Biochemist: Our target is a WbqC family protein from bacteria, and the binder is an 80-residue minibinder. Here are the two sequences.
Target: MKQKKIAILQPNYIPWKGVFDLINQVDTFVFYDDVQYTKKDWRSRNKIKSPNGEYWLTVPISTKGKREQLIFEAEIDNTQIWQSKHYKSIWSSYNKAPYFEDYKYIIDEIYINNKWDKLVDLNIFSTKLISEALGIKVEWYKSSDYNFTGDKNGEKVVKLCKELNCNYFINGPASKDFMDHNLFEENNIQLKYMEYNYPEYKQLYPPFDHYVTVLDTLFHCGKNSDNFIFTKDKNER
Starting binder: MRTEEELLEELFDILQIIRLVLFSMDDVVYEMIDYVEEMIEYGYSEENKKEIEELMEEYEENEERLEELIEEFEEVLKQL

Backbone model:
């Protein structure tokens, strides 16, 4: 059977470059949005780099009385003027980057031209828009569109892989020690784990940090961003 | 020797970063309030206390950055 590659990942806020490397390696990408929302996590926050350090941008999420809410249920607290604040913060950090003007349309679309009531809509829109700017081609799905249950160690992941006819699951390395490899083997699904090893580019403000929003790479590297985001071994695609 | 235009551009740039720091400090307080409200509603949690302590570290880092920026702003302003 021919390999059909899938990644399944919670929708992250303006993610770091490793997320886009993962998306670029697969045929099918599933936003894993029917799992529990966690505060102070990559779903609602990410870092930008400024002249005097790194700063978190955090999307304010309504959580009172919603302790167990799922990611696709999470509502943005628009009593806060977060879209204007994040736009200005990104501008302040990156307006002197060599390719800022070439990619400014991305933050115009995310923060100015759209109003976001749900976290999942923000994260999916921005991930797709940035993927388009990077030339990534993938089939997009959401786990919330499927009524699968099964919460133990990848049961729902296996169901998604089978539904989408994928036999090669690529995952982040953090889950390696907790994944039930027998479950995937029994279902004829090969597991691979990402190895995040990226060259440095000239970031305006030292010291260099890999773990910032991918917008940092786009604004600094422009059309050369793929040399700093994507795994260089293109022979095995 | 810097021109008046160069000094004004530097002052503008410093003020933009000061604003970024103030936005970040506001977000940190918002997040701390959220954790405190959760503990008021559901009771004490050691995990939530640790999250607040980490947010306090972010706040303290921003405080130091703001102090440095204000000193830098004042120094550039004196040259004008």
């Amino acid at each position: 059977m021919k390999q059909k590659k899938i990644a399944i990942l919670q929708p992250n806020y303006i993610p770091w470059k490793g997320v886009f490397d993962l998306i670029n390696q697969v045929d099918t990408f599933v936003f894993y949005d029917d799992v529990q929302y966690t505060k102070k996590d990559w779903r609602s926050r990410n870092k930008i780099k400024s002249p005097n350090g790194e700063y978190w941008l955090t999307v304010p999420i309504s959580t009172k009385g919603k302790r167990e809410q799922l990611i696709f249920e999470a509502e943005i607290d628009n009593t806060q003027i977060w879209q204007s604040k994040h736009y200005k913060s990104i501008w302040s950090s990156y307006n002197k980057a060599p390719y800022f003007e070439d990619y400014k349309y991305i933050i115009d679309e995310i923060y100015i031209n759209n109003k976001w009531d749900k976290l999942v809509d923000l994260n999916i829109f921005s991930t797709k828009l940035i993927s388009e700017a990077l030339g990534i081609k993938v089939e997009w799905y959401k786990s919330s569109d499927y009524n699968f249950t099964g919460d133990k160690n990848g049961e729902k992941v296996v169901k998604l892989c089978k539904e989408l006819n994928c036999n090669y699951f690529i995952n982040g390395p953090a889950s390696k020690d907790f994944m039930d490899h027998n479950l995937f083997e029994e279902n004829n699904i090969q597991l691979k784990y990402m190895e995040y090893n990226y060259p440095e580019y000239k970031q305006l403000y030292p010291p260099f940090d890999h773990y910032v929003t991918v917008l940092d790479t786009l604004f600094h590297c422009g059309k050369n961003s793929d040399n700093f985001i994507f795994t260089k071994d293109k022979n095995e695609r | 020797m810097r021109t008046e235009e160069e000094l004004l551009e530097e002052l503008f740039d410093i003020l933009q970063i000061i604003r970024l720091v103030l936005f970040s400090m506001d977000d940190v307080v918002y997040e701390m309030i959220d954790y405190v409200e959760e503990m008021i509603e559901y009771g004490y949690s050691e995990e939530n206390k640790k999250e607040i302590e980490e947010l306090m570290e972010e706040y303290e880092e921003n405080e130091e950055r703001l102090e440095e920026l204000i000193e830098e702003f004042e120094e550039v302003l004196k040259q004008l």
What does the site look like?

Structural biologist: It is a mostly positive surface with greasy patches. The target's Lys39, Lys40, Lys85, Lys88, Lys96 and Arg67 supply the charge, while its Tyr55, Trp91 and Pro51 offer surfaces to pack against. The binder's first helix makes most of the contacts, and its second helix adds others near Lys40 and Asn52. The structures are computed models, and every verdict on binding is a prediction drawn from the modelled interface, not a measurement.

Biochemist: Gain, loss or no change from L69F?

Structural biologist: No change is predicted, so the parent stays. Leu69, on the binder's second helix, packs against the target's Asn52, and Phe69 does the same. The extra aromatic bulk probably finds little new to touch.

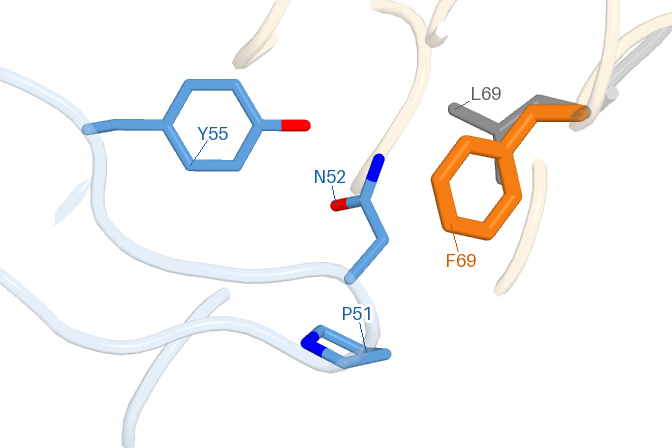
L69F, with the old side chain in gray, the new one in orange and the target's Pro51, Asn52 and Tyr55 in blue. Each close-up shows one of several predicted models, with close polar atoms joined by dashes; the text counts only contacts that most of the models share.

Biochemist: Do E54W and R65Y, made together, confer improved recognition of the target?

Structural biologist: No; predicted recognition is unaffected, and the parent is kept. On the binder's second helix, Glu54 forms a salt bridge with the target's Lys40, which Trp54 gives up without settling on anything. Arg65 hydrogen-bonds to the target's backbone at Asn52 and Glu54 and packs on Gly53 and Tyr55; Tyr65 keeps only packing on Asn52. Those losses would suggest a penalty, so the contacts don't explain the result.

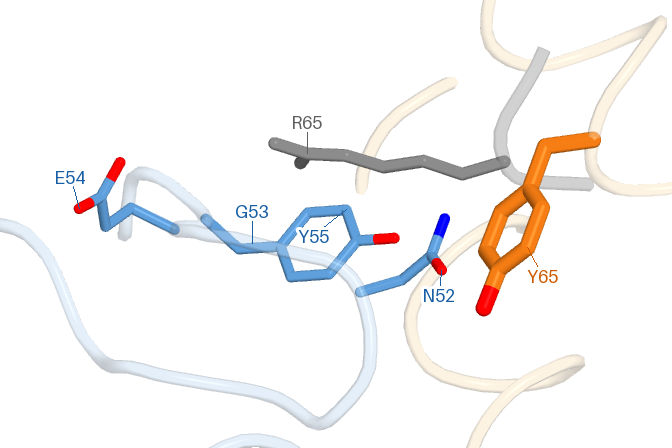
R65Y beside the target's Asn52, Gly53, Glu54 and Tyr55.

Biochemist: Does L69H raise, lower or preserve binding?

Structural biologist: It is predicted to preserve it, so the parent is unchanged. His69 still packs on the target's Asn52 and adds a hydrogen bond to it. With Phe and His both level with Leu, this position seems to have little influence.

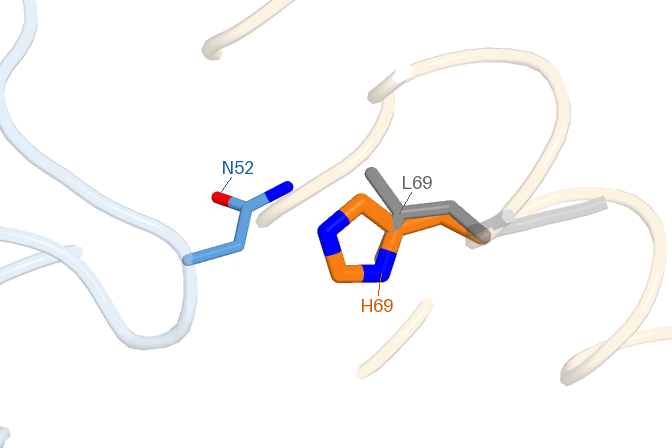
L69H beside the target's Asn52.

Biochemist: Would D13Y improve, impair or maintain binding?

Structural biologist: It likely maintains it, by prediction, and the parent stands. Asp13, on the binder's first helix, forms a salt bridge with the target's Lys96. Tyr13 swaps that for packing on Pro51 and Lys96 plus a hydrogen bond to the target's Tyr205. The new contacts may roughly offset the lost charge pair.

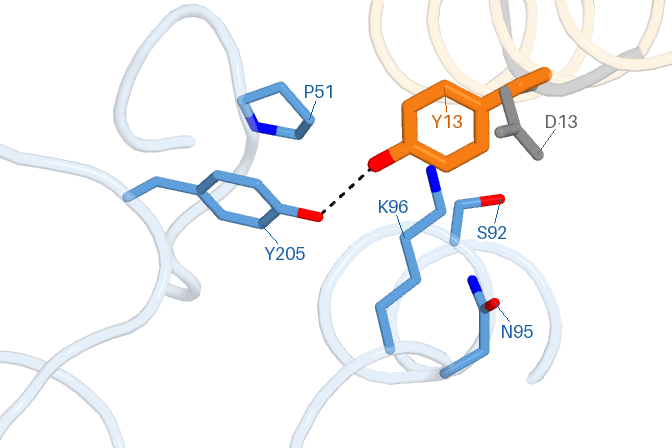
D13Y beside the target's Pro51, Ser92, Asn95, Lys96 and Tyr205.

Biochemist: Gain, loss or no change from Y30T?

Structural biologist: No change, according to the prediction, and the parent remains. Tyr30, on the binder's first helix, packs on the target's Pro60 and Gln80 and hydrogen-bonds to Asp77. The smaller Thr30 only grazes Gln80, and binder Asp34 also loses its contacts with the target's Lys39 and Thr63. The model doesn't show why so much can go at no cost.

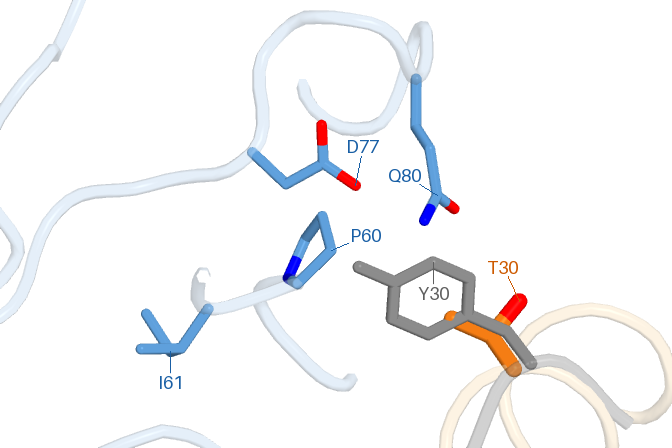
Y30T beside the target's Pro60, Ile61, Asp77 and Gln80.

Biochemist: Does R19M confer improved recognition of the target?

Structural biologist: Yes, recognition is predicted to improve, and R19M is carried into a new parent. Arg19, on the binder's first helix, sits close to the target's Lys88, placing two positive charges side by side. Met19 is uncharged and packs on that lysine instead. Relief from the repulsion is the likely reason, even though binder Tyr30 and Glu31 lose some contacts.

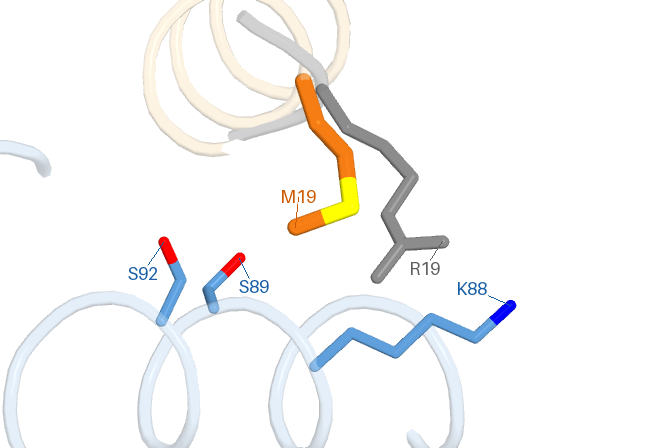
R19M beside the target's Lys88, Ser89 and Ser92.

Biochemist: Do F23Y and Y30T, made together on that parent, raise, lower or preserve binding?

Structural biologist: They are predicted to lower it, so the R19M parent stays. Phe23, on the binder's first helix, packs on the target's Lys85; Tyr23 touches both Lys85 and Lys88. Thr30 again has only a slight contact with Gln80, where Tyr30 packs. Y30T alone looked neutral on the earlier parent, which casts some suspicion on F23Y, but the pair doesn't separate the two effects.

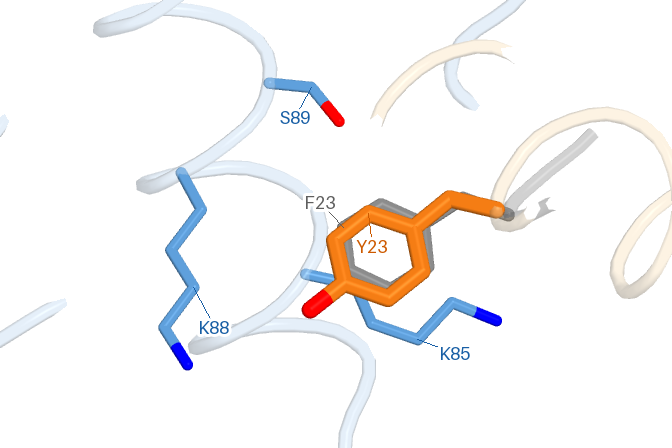
F23Y beside the target's Lys85, Lys88 and Ser89.

Biochemist: Would R2K with V29I improve, impair or maintain binding?

Structural biologist: The pair likely maintains it, by prediction, and the parent is unchanged. Residue 2 lies in the binder's leading loop and residue 29 on its first helix. Neither holds a lasting contact with the target before or after. Both swaps are also conservative, so a neutral result is unsurprising.

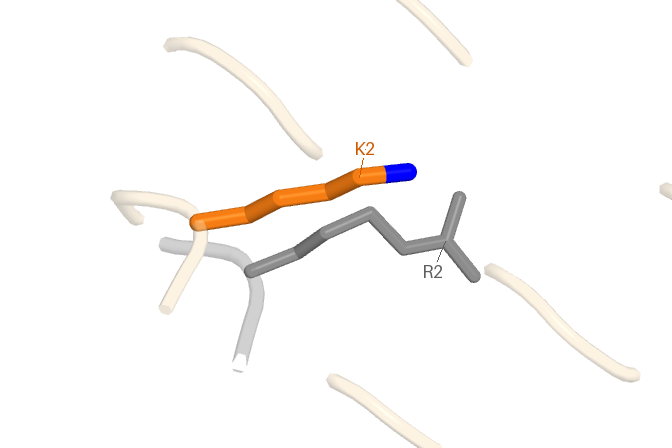
R2K, with no target residue close enough to be drawn.

Biochemist: Gain, loss or no change from Y42W?

Structural biologist: A gain is predicted, and Y42W joins R19M in the new parent. Tyr42, near the end of the binder's first helix, packs on the target's Arg67. Trp42 covers Arg67 and Gly65 as well, though binder Glu38 loses its salt bridge with Arg67. The larger aromatic surface probably more than compensates.

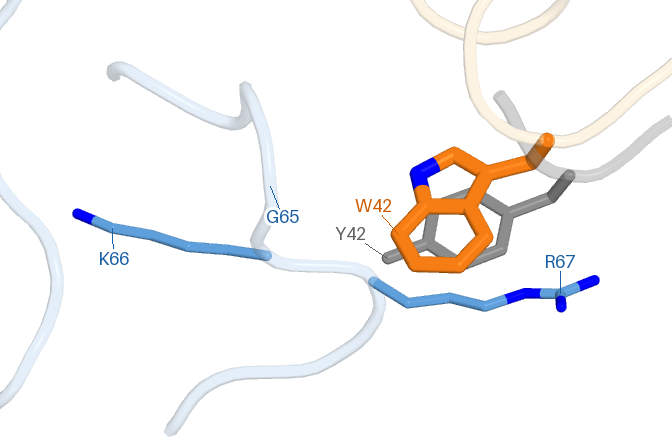
Y42W beside the target's Gly65, Lys66 and Arg67.

Biochemist: Does L20I confer improved recognition of the target?

Structural biologist: No, recognition is predicted to worsen by a large margin, so the parent holds. Leu20, midway along the binder's first helix, packs on the target's Pro51, Tyr55, Ser89 and Ser92, and its backbone hydrogen-bonds to Tyr55. Ile20 loses Pro51 and that hydrogen bond. The two side chains are equally greasy, so shape is the likelier issue.

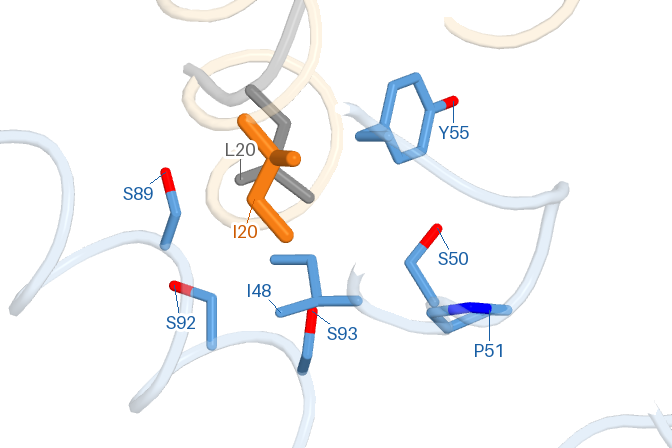
L20I beside the target's Ile48, Ser50, Pro51, Tyr55, Ser89, Ser92 and Ser93.

Biochemist: Does F12H raise, lower or preserve binding?

Structural biologist: It is predicted to lower it, and the parent stays. Phe12, early on the binder's first helix, packs on the target's Trp91. His12 hardly reaches it, and binder Gln16 moving onto Trp91 doesn't rescue the prediction. A smaller, more polar ring is probably a poorer partner for that tryptophan.

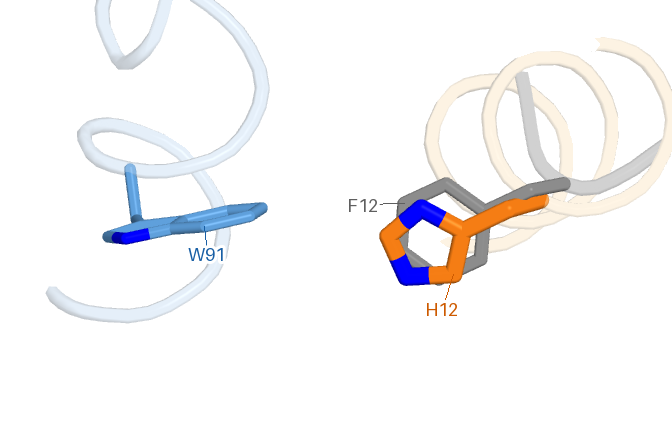
F12H beside the target's Trp91.

Biochemist: Would F23D improve, impair or maintain binding?

Structural biologist: It likely impairs it, and the predicted drop is large, so the parent is retained. Phe23 packs on the target's Lys85 and Lys88. Asp23 touches only Lys85, with no salt bridge modelled, and binder Met19 loses its packing on Lys88. Here the lost hydrophobic bulk seems to outweigh any benefit of a negative charge among lysines.

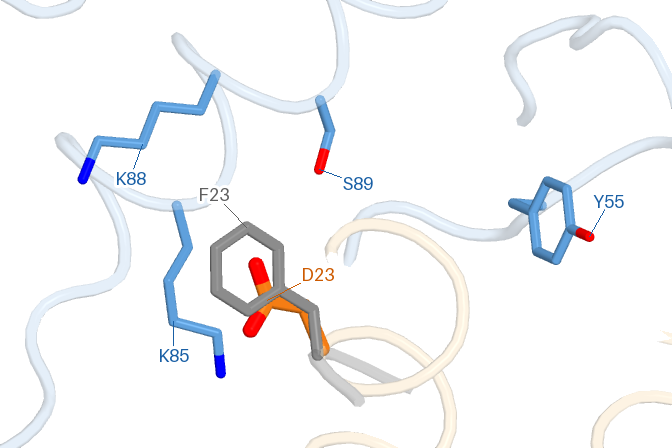
F23D beside the target's Tyr55, Lys85, Lys88 and Ser89.

Biochemist: Gain, loss or no change from I17Y combined with E41D?

Structural biologist: A large loss is predicted, and the parent is kept. Both residues are on the binder's first helix. Ile17 packs on the target's Pro51 and Asn52, while Tyr17 keeps only Pro51. Glu41 hydrogen-bonds to the backbone of Gly65; the shorter Asp41 merely brushes Lys64 and Gly65. Either change could contribute, and this round can't apportion the blame.

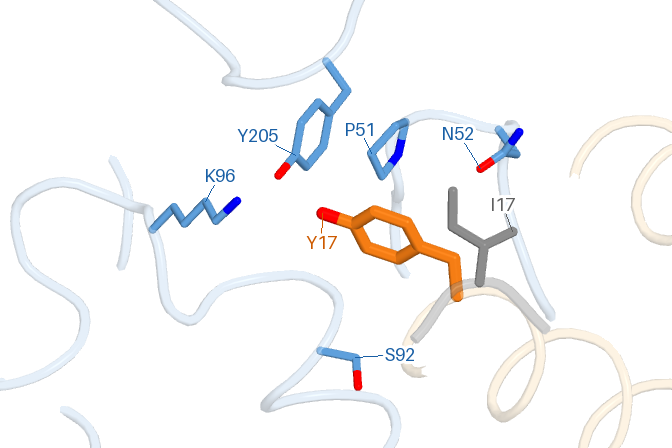
I17Y beside the target's Pro51, Asn52, Ser92, Lys96 and Tyr205.

Biochemist: Does E51V confer improved recognition of the target?

Structural biologist: No, recognition is predicted to worsen, and the parent remains. Glu51, on the binder's second helix, forms a salt bridge with the target's Lys40. Val51 still packs on that lysine but can't pair with its charge, which is the likely cost.

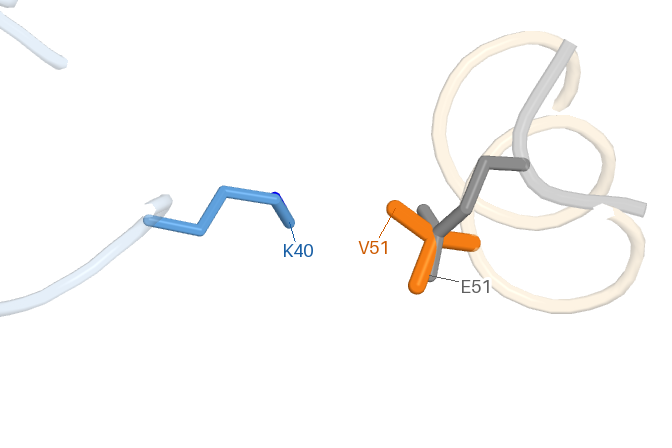
E51V beside the target's Lys40.

Biochemist: Do L8I and S24R, made together, raise, lower or preserve binding?

Structural biologist: They are predicted to raise it, and both go into the new parent. Both sit on the binder's first helix. Residue 8 has no lasting target contact as Leu or Ile. Ser24 just reaches the target's Tyr55, whereas the longer Arg24 packs on it. That makes S24R the more visible candidate, but the two weren't separated.

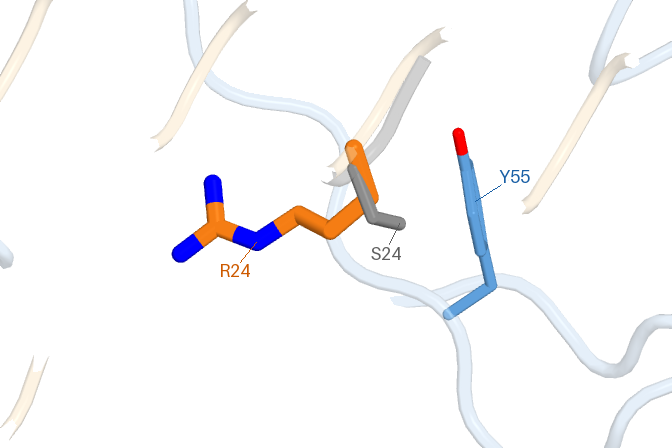
S24R beside the target's Tyr55.

Biochemist: Which design is the overall best?

Structural biologist: That last parent, carrying L8I, R19M, S24R and Y42W. It is predicted to be far better than the starting binder, with a confidently modelled interface.
Final binder: MRTEEELIEELFDILQIIMLVLFRMDDVVYEMIDYVEEMIEWGYSEENKKEIEELMEEYEENEERLEELIEEFEEVLKQL

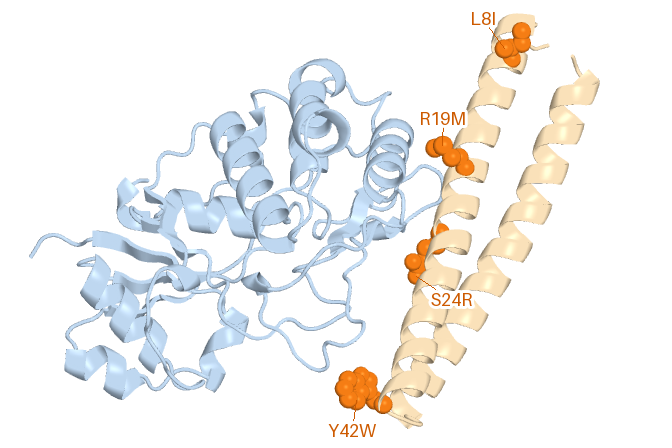
The whole final complex, with the target in pale blue, the binder in pale orange and the side chains that differ from the start as orange spheres.

Biochemist: So what does this target want from a binder?

Structural biologist: The predictions favor a first helix that presents well-shaped hydrophobic residues: Phe12 for the target's Trp91, Leu20 for the pocket around Pro51 and Tyr55, and Phe23 over Lys85 and Lys88. At position 19, they favor an uncharged side chain such as Met over Arg beside Lys88. At position 42, a broad aromatic, Trp, is preferred for Arg67. On the second helix, Glu51 is worth keeping for its charge pairing with Lys40.

Some lessons stay tentative. Ile17 and Glu41 look worth preserving as a pair, and Arg24 looks promising against Tyr55, but each was tested only alongside another mutation. Positions 13 and 69 tolerate the changes tried, as does position 30 on the starting binder.

What to avoid is positive charge crowding Lys88, and trading a packed hydrophobic residue for an acid just because lysines are near. Position 23 argues against that swap, while position 51 shows an acid earning its place where it does form a salt bridge.